Q: The target is a phasin protein from Desulfoluna: MNQAFTDMMKGFDVWKSWDMSKNMEMFNTSDAARMGVRFIDFQKSAFNTTFDTMLKMQEQSQKVTTAFMAGNKGIPDSGRAFLDEWQAQLTSNQNEFRKYITDHYDRLIDMLEPKDKK

The starting design is a minibinder of 93 residues: NKEIIEMLKLFLEFVKILEPTARMLEAMNKNKDNDKREEIKKIFKMIEDLKEEIEKLMKAVKGGKIPPDKVEDKIEPLIDKAEIIQKEIKDVI

A model of the two together, with the target as the first chain:
């Protein structure tokens, strides 16, 4: 579990270091543009699938932690409040990162798609 | 050819990222029904096969064994396979 999570988080570094201009150079012909849209869509789908898996595992972990704290008399209400606030901040940061990456992919797809819809 | 090799390296990296995702799904489902566990085993096999195909294509491109205008024909079925893997993973989540 911890090693798989660590490896998954390292995978997210690929998206942080991504260089959009190099992808555009690779896909500047009509045939290359179609393949490029498919490839970029796969990258976006891989990100979302990995992200959804992380959120699902995090949800399960939070349920276990909440049940443990509810059953343990040594943990004060202030400790639970702190954990709740930390988890909310984490979720907010995660949603911002998800939006940042998916907006980036959507702009790339828009740049590569044929402009015949209007 | 250099841009194609860089694209294939990136493609391989994204396929490799799916492997820890599948391991996470495996851990989350180890006490669940046999159908999900078998589907996850299938997903691991598909990922490994796709990694090997991408590596073989990359070596062939580096060795100059595939004309640049034919490389796209070799890449498209690999993207198809990657899309199938993604669908299978989403079905397990």
């Amino acid at each position: 579990m911890n090693q798989a999570f660590t490896d998954m988080m390292k995978g997210f570094d690929v998206w942080k270091s991504w260089d959009m201009s190099k992808n555009m150079e690779m896909f500047n012909t009509s045939d290359a543009a179609r393949m490029g849209v498919r490839f970029i869509d796969f990258q976006k789908s891989a990100f979302n699938t990995t992200f959804d898996t992380m959120l699902k595992m995090q949800e399960q972990s939070q349920k276990v932690t909440t049940a443990f704290m509810a059953g343990n008399k040594g943990i004060p209400d202030s400790g639970r409040a702190f954990l709740d606030e930390w988890q909310a901040q984490l979720t907010s940061n995660q949603n911002e990162f998800r939006k940042y990456i998916t907006d980036h992919y959507d702009r790339l797809i828009d740049m590569l798609e044929p402009k015949d819809k209007k | 050819n250099k841009e194609i090799i860089e694209m294939l390296k990136l493609f391989l990296e994204f396929v490799k990222i799916l492997e820890p995702t599948a391991r996470m799904l495996e851990a989350m489902n180890k006490n669940k029904d046999n159908d999900k566990r078998e589907e996850i085993k299938k997903i691991f096999k598909m990922i490994e096969d796709l990694k090997e195909e991408i590596e073989k294509l990359m070596k062939a491109v580096k060795g100059g064994k595939i004309p640049p205008d034919k490389v796209e024909d070799k890449i498209e079925p690999l993207i198809d396979k990657a899309e199938i893997i993604q669908k299978e993973i989403k079905d397990v989540i």

Where do they meet?

A: Binder helices 1 and 3 lie against a mostly helical surface. Helix 1 covers a long hydrophobic stretch that includes the target's Met8, Trp15, Phe39 and Met57, while helix 3 runs past its Arg38, Phe42 and Thr49. All structures and effects on binding described here are computed, not measured.

Q: What happens when the binder has glutamate in place of Gln86 and leucine in place of Ile93?

A: Predicted affinity is about the same, so the starting design remains the incumbent, the best design so far. Position 86 trades a hydrogen bond to the target's Thr49 for bonds to its Ser45 and Ala46 backbone. Leu93 keeps touching target Asp52 and also reaches Thr53 and Lys56, but the added contacts bring no clear benefit.

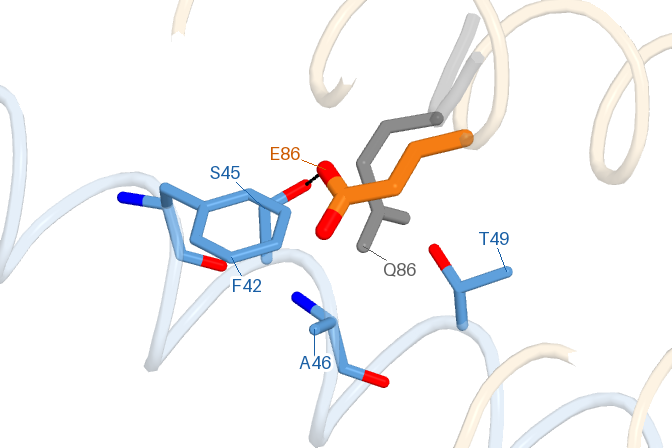
Glutamate (orange) in place of Gln86 (gray), with target Phe42, Ser45, Ala46 and Thr49 in blue. Dashes in these pictures mark polar contacts in a single prediction; the text follows the consensus of the predictions, so the two can differ.

Q: What about lysine in place of Glu83?

A: That is predicted to impair binding severely. Glu83 forms a salt bridge with the target's Arg38, whereas lysine pairs with its Asp41. The new bridge apparently cannot make up for losing the old one and bringing a positive charge near the arginine.

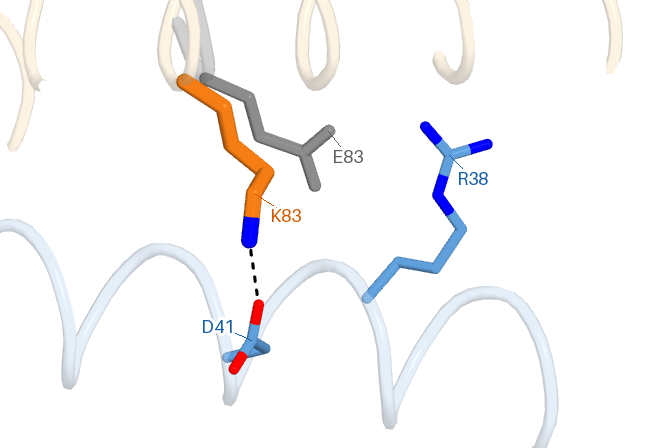
Lysine in place of Glu83, with target Arg38 and Asp41.

Q: And aspartate in place of Gln86?

A: This substitution is computed to be favorable, and the variant becomes the incumbent. The shorter side chain gives up packing against the target's Phe42 and Ala46 but hydrogen-bonds to both Ser45 and Thr49. The binder's Lys90 also gains bonds to Thr49 and the Ser45 backbone. This compact polar network probably suits the two target hydroxyls.

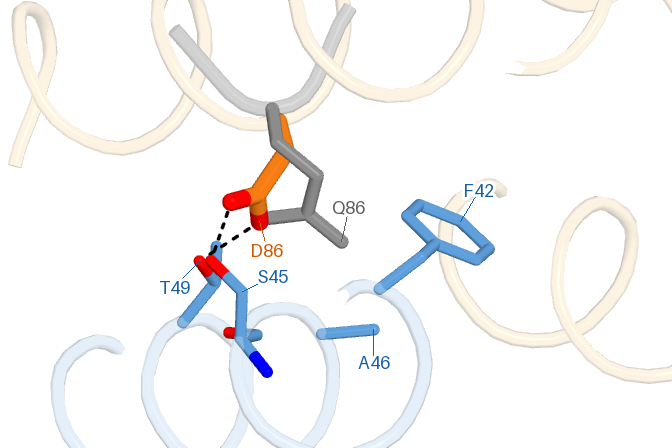
Aspartate in place of Gln86, with target Phe42, Ser45, Ala46 and Thr49.

Q: With Asp86 kept, how do tyrosine in place of Met7 and alanine in place of Thr21 fare?

A: Predicted affinity is lower. Tyrosine retains methionine's contacts with the target's Met26, Phe27 and Phe39 but misses Met35. Alanine touches target Thr50 without threonine's hydrogen bond and no longer reaches Thr53. Either substitution could be responsible, and neither is kept.

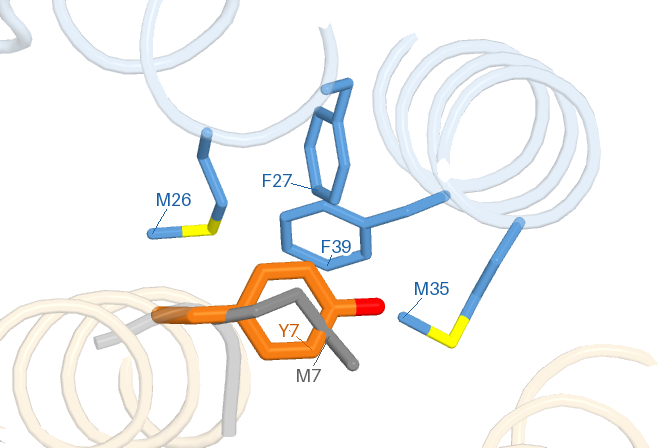
Tyrosine in place of Met7, with target Met26, Phe27, Met35 and Phe39.

Q: What of lysine in place of Met24, together with isoleucine in place of Lys90?

A: The pair is computed to be unfavorable. Met24 nestles among the target's Met1, Ala4, Phe5, Met8, Thr53 and Met57, and lysine keeps only Met57, plausibly because a charge fits poorly in such oily surroundings. Ile90 still touches target Thr49 but loses both of Lys90's hydrogen bonds, so the cost may be shared.

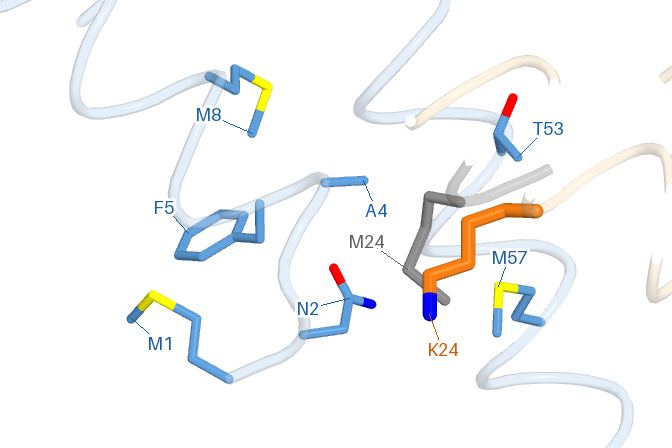
Lysine in place of Met24, with target Met1, Ala4, Phe5, Met8, Thr53 and Met57.

Q: Suppose the variant has serine in place of Thr21 and glutamine in place of Lys90?

A: Predicted binding hardly changes, and the incumbent stays. Serine preserves the hydrogen bond to the target's Thr50 and the contact with Thr53. Glutamine still bonds to target Thr49 and exchanges the Ser45 backbone for Asp52. Both positions seem to tolerate a replacement that can still hydrogen-bond.

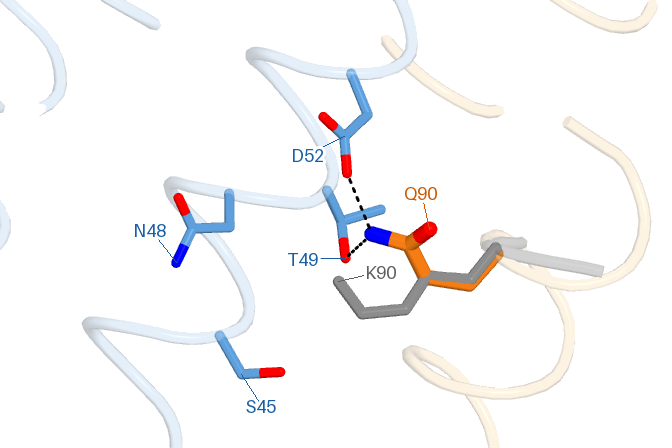
Glutamine in place of Lys90, with target Ser45, Asn48, Thr49 and Asp52.

Q: How about threonine in place of Phe14 and alanine in place of Ile17?

A: Together they are predicted to improve binding, and both carry forward. Each smaller residue stays against the target's Trp15 while leaving its Val14. Thr14 adds a hydrogen bond to target Gln43 and a contact with Phe42; elsewhere, binder Ile79 reaches target Phe39. The new bond may help, or less bulk may let the helices settle, but the two substitutions' effects cannot be separated.

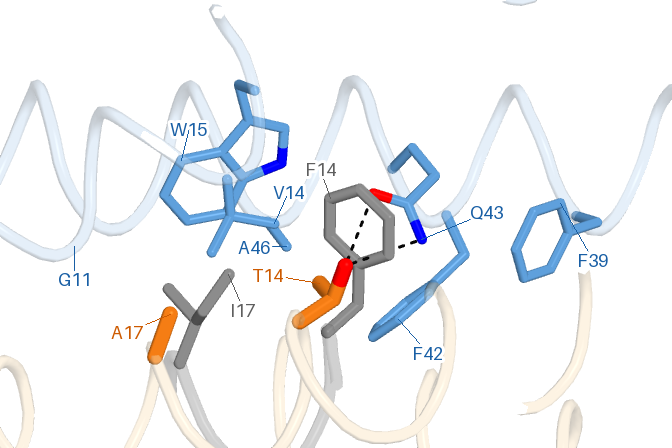
Threonine in place of Phe14 and alanine in place of Ile17, with target Gly11, Val14, Trp15, Phe42 and Gln43.

Q: What do glutamate in place of Ile4 and phenylalanine in place of Leu10 do?

A: Predicted affinity is higher, making this variant the incumbent. Phe10 keeps leucine's contacts with the target's Trp18, Phe39 and Gln43 and extends to Val14 and Tyr105, so a ring plausibly suits this aromatic pocket. Glu4 rests against target Met26, which isoleucine only grazes. Nearby, binder Glu3 gains hydrogen bonds to target Asn23 and Met26, although it also lies near the like-charged Glu25. The credit belongs to the pair.

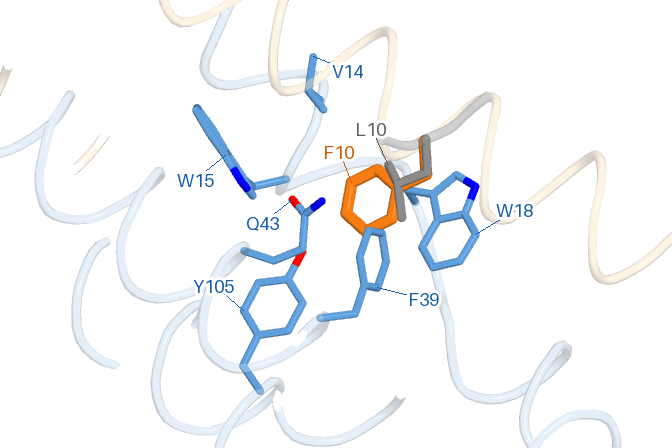
Phenylalanine in place of Leu10, with target Val14, Trp18, Phe39, Gln43 and Tyr105.

Q: And glutamine in place of Ala82?

A: It is computed to be strongly unfavorable. Both residues touch the target's Phe42, but with glutamine present, binder Thr14 loses that ring and binder Glu3 loses both hydrogen bonds. A larger side chain here may disturb how the whole binder sits.

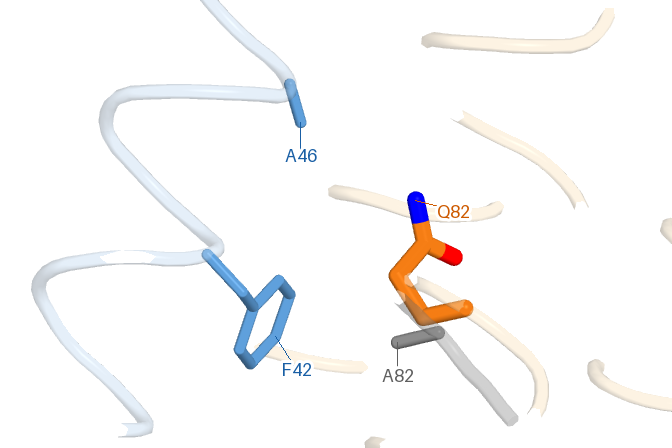
Glutamine in place of Ala82, with target Phe42 and Ala46.

Q: What about isoleucine in place of Met24 with tyrosine in place of Ala82?

A: This variant is predicted to impair binding. Ile24 loses the target's Phe5 and picks up Thr53. Tyr82 keeps target Phe42 and adds packing and a hydrogen bond at Ala46, yet binder Glu3 again loses its bonds. That fits a preference for a small residue at 82, though isoleucine may contribute too.

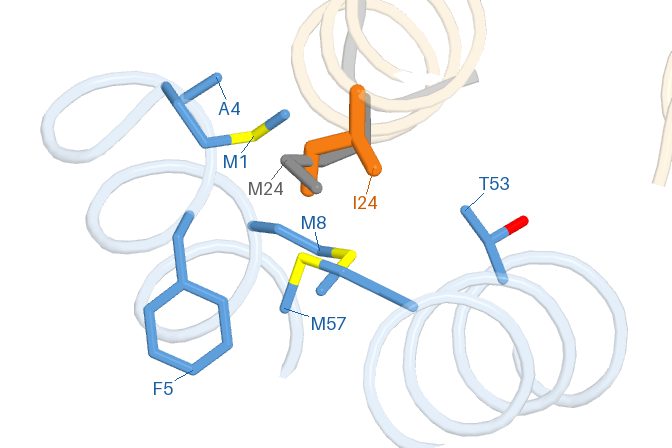
Isoleucine in place of Met24, with target Ala4, Phe5, Met8, Thr53 and Met57.

Q: How does glycine in place of Glu13 compare?

A: It is computed to be roughly neutral and is not adopted. Glutamate lies against the target's Val14, which glycine scarcely reaches, suggesting that this contact contributes little.

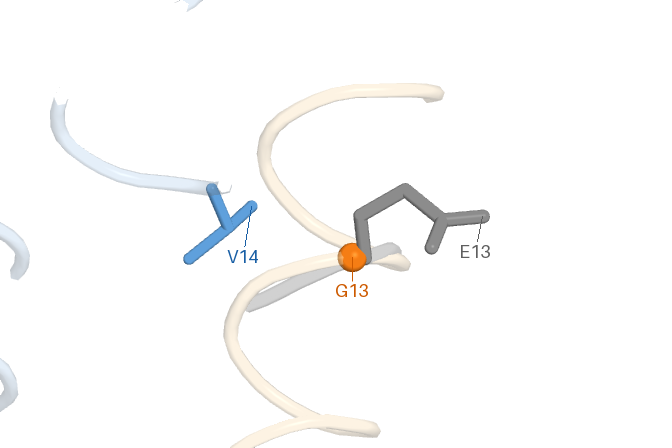
Glycine in place of Glu13, with target Val14.

Q: And isoleucine in place of Glu72?

A: Predicted affinity stays level, so the incumbent holds. Either side chain touches the target's Ala32 and Met35. Glutamate's carbon stem may already supply what packing this spot needs.

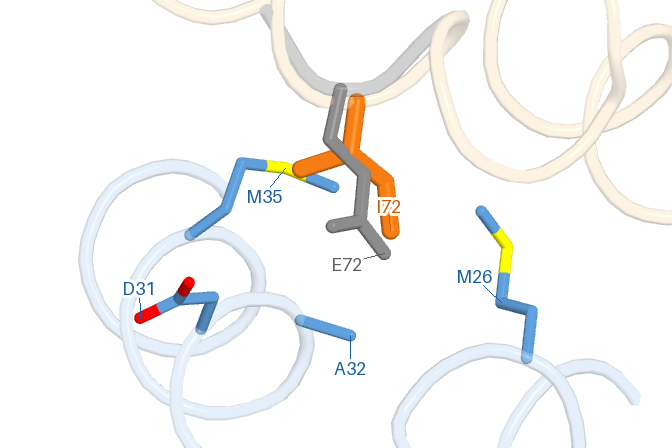
Isoleucine in place of Glu72, with target Met26, Asp31, Ala32 and Met35.

Q: What comes of arginine in place of Lys90?

A: There is no appreciable change in predicted binding, and lysine stays. Arginine keeps the hydrogen bond to the target's Thr49, loses the one to its Ser45 backbone and forms a salt bridge with Asp52. As with glutamine, one polar partner seems to stand in for another.

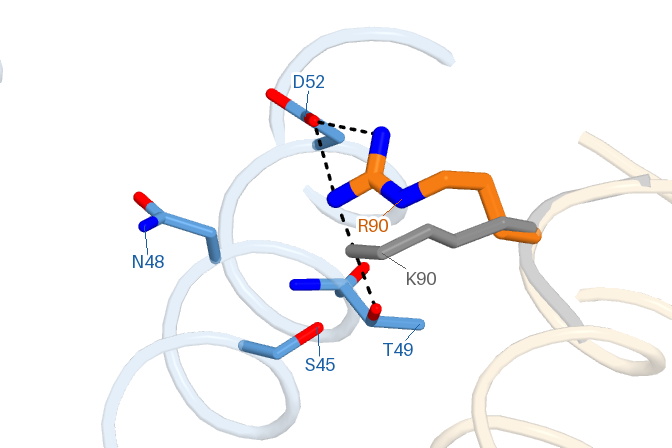
Arginine in place of Lys90, with target Ser45, Asn48, Thr49 and Asp52.

Q: What if there is leucine in place of Glu3 and valine in place of Glu72?

A: Predicted affinity is much lower. Leucine removes the like-charge pairing with the target's Glu25, but the hydrogen bonds to its Asn23 and Met26 vanish, and binder Glu4 and Met7 lose Met26 as well. Valine keeps target Met35 but not Ala32. Since isoleucine is tolerated at 72, position 3 is the likelier cause, although valine's own effect is unknown.

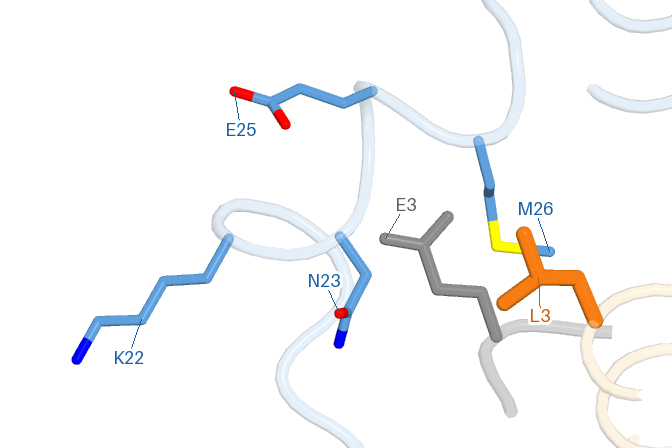
Leucine in place of Glu3, with target Lys22, Asn23, Glu25 and Met26.

Q: How do leucine in place of Phe11 and lysine in place of Glu76 fare?

A: The variant is predicted to bind about as well as the incumbent, which stays. Leucine meets the target's Phe39 and Phe42 just as phenylalanine does, and position 76 keeps target Met35. Unlike Glu83, Glu76 has no salt bridge in the incumbent, which may be why this charge reversal is tolerated.

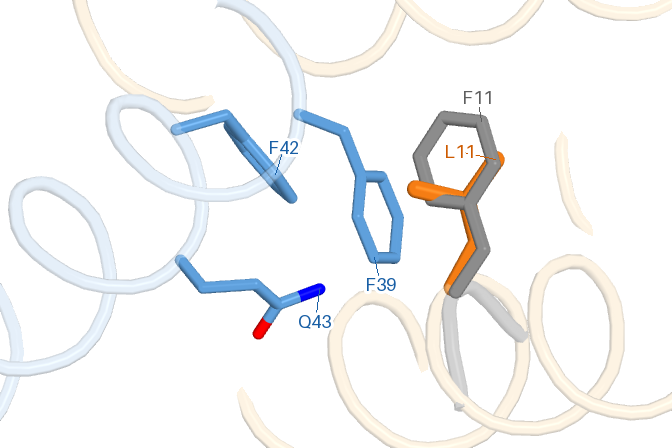
Leucine in place of Phe11, with target Phe39, Phe42 and Gln43.

Q: And isoleucine in place of Met28?

A: Computed binding is essentially unchanged, and methionine remains. Both residues lie against the target's Lys56 and Met57, so either hydrophobic shape appears adequate.

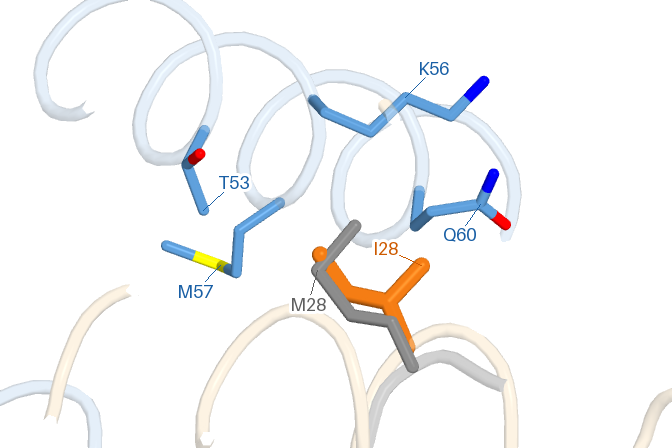
Isoleucine in place of Met28, with target Thr53, Lys56, Met57 and Gln60.

Q: Which design is best overall?

A: It is the incumbent carrying Glu4, Phe10, Thr14, Ala17 and Asp86. Its predicted affinity is far higher than the starting design's, and its interface is modelled with confidence.

Its sequence is: NKEEIEMLKFFLETVKALEPTARMLEAMNKNKDNDKREEIKKIFKMIEDLKEEIEKLMKAVKGGKIPPDKVEDKIEPLIDKAEIIDKEIKDVI

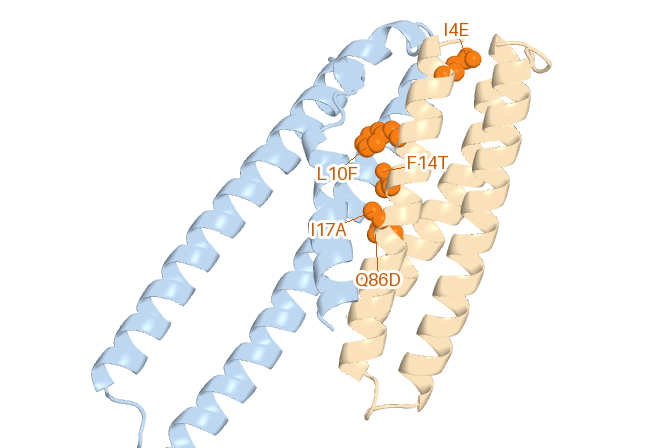
The final complex, with the target pale blue, the binder pale orange and side chains that differ from the start as orange spheres.

Q: What does this target want from a binder?

A: Along helix 1, the predictions favor hydrophobic side chains matched to their pockets: Met7 against the target's Met26, Phe27 and Met35, Phe10 among its Trp18, Phe39 and Tyr105, and Met24 by its Phe5, Met8 and Met57. Beside target Trp15 they favor the smaller pair Thr14 and Ala17. Polar anchors appear to matter too, with Glu3 bonding to target Asn23 and Met26 and a hydroxyl at 21 bonding to target Thr50. These helix 1 preferences rest on paired substitutions, so each is tentative on its own.

On helix 3, they favor glutamate at 83 for the target's Arg38, a small alanine at 82 against its Phe42, and aspartate at 86 with a hydrogen-bond donor at 90 for its Ser45 and Thr49. Binder positions 11, 13, 28, 72 and 76 look more forgiving.

The predictions argue most directly against a positive charge at 83 and added bulk at 82, and less certainly against a charge at 24 or nonpolar residues at 3, 21 and 90. They favor keeping the existing polar partners satisfied over simply adding contacts.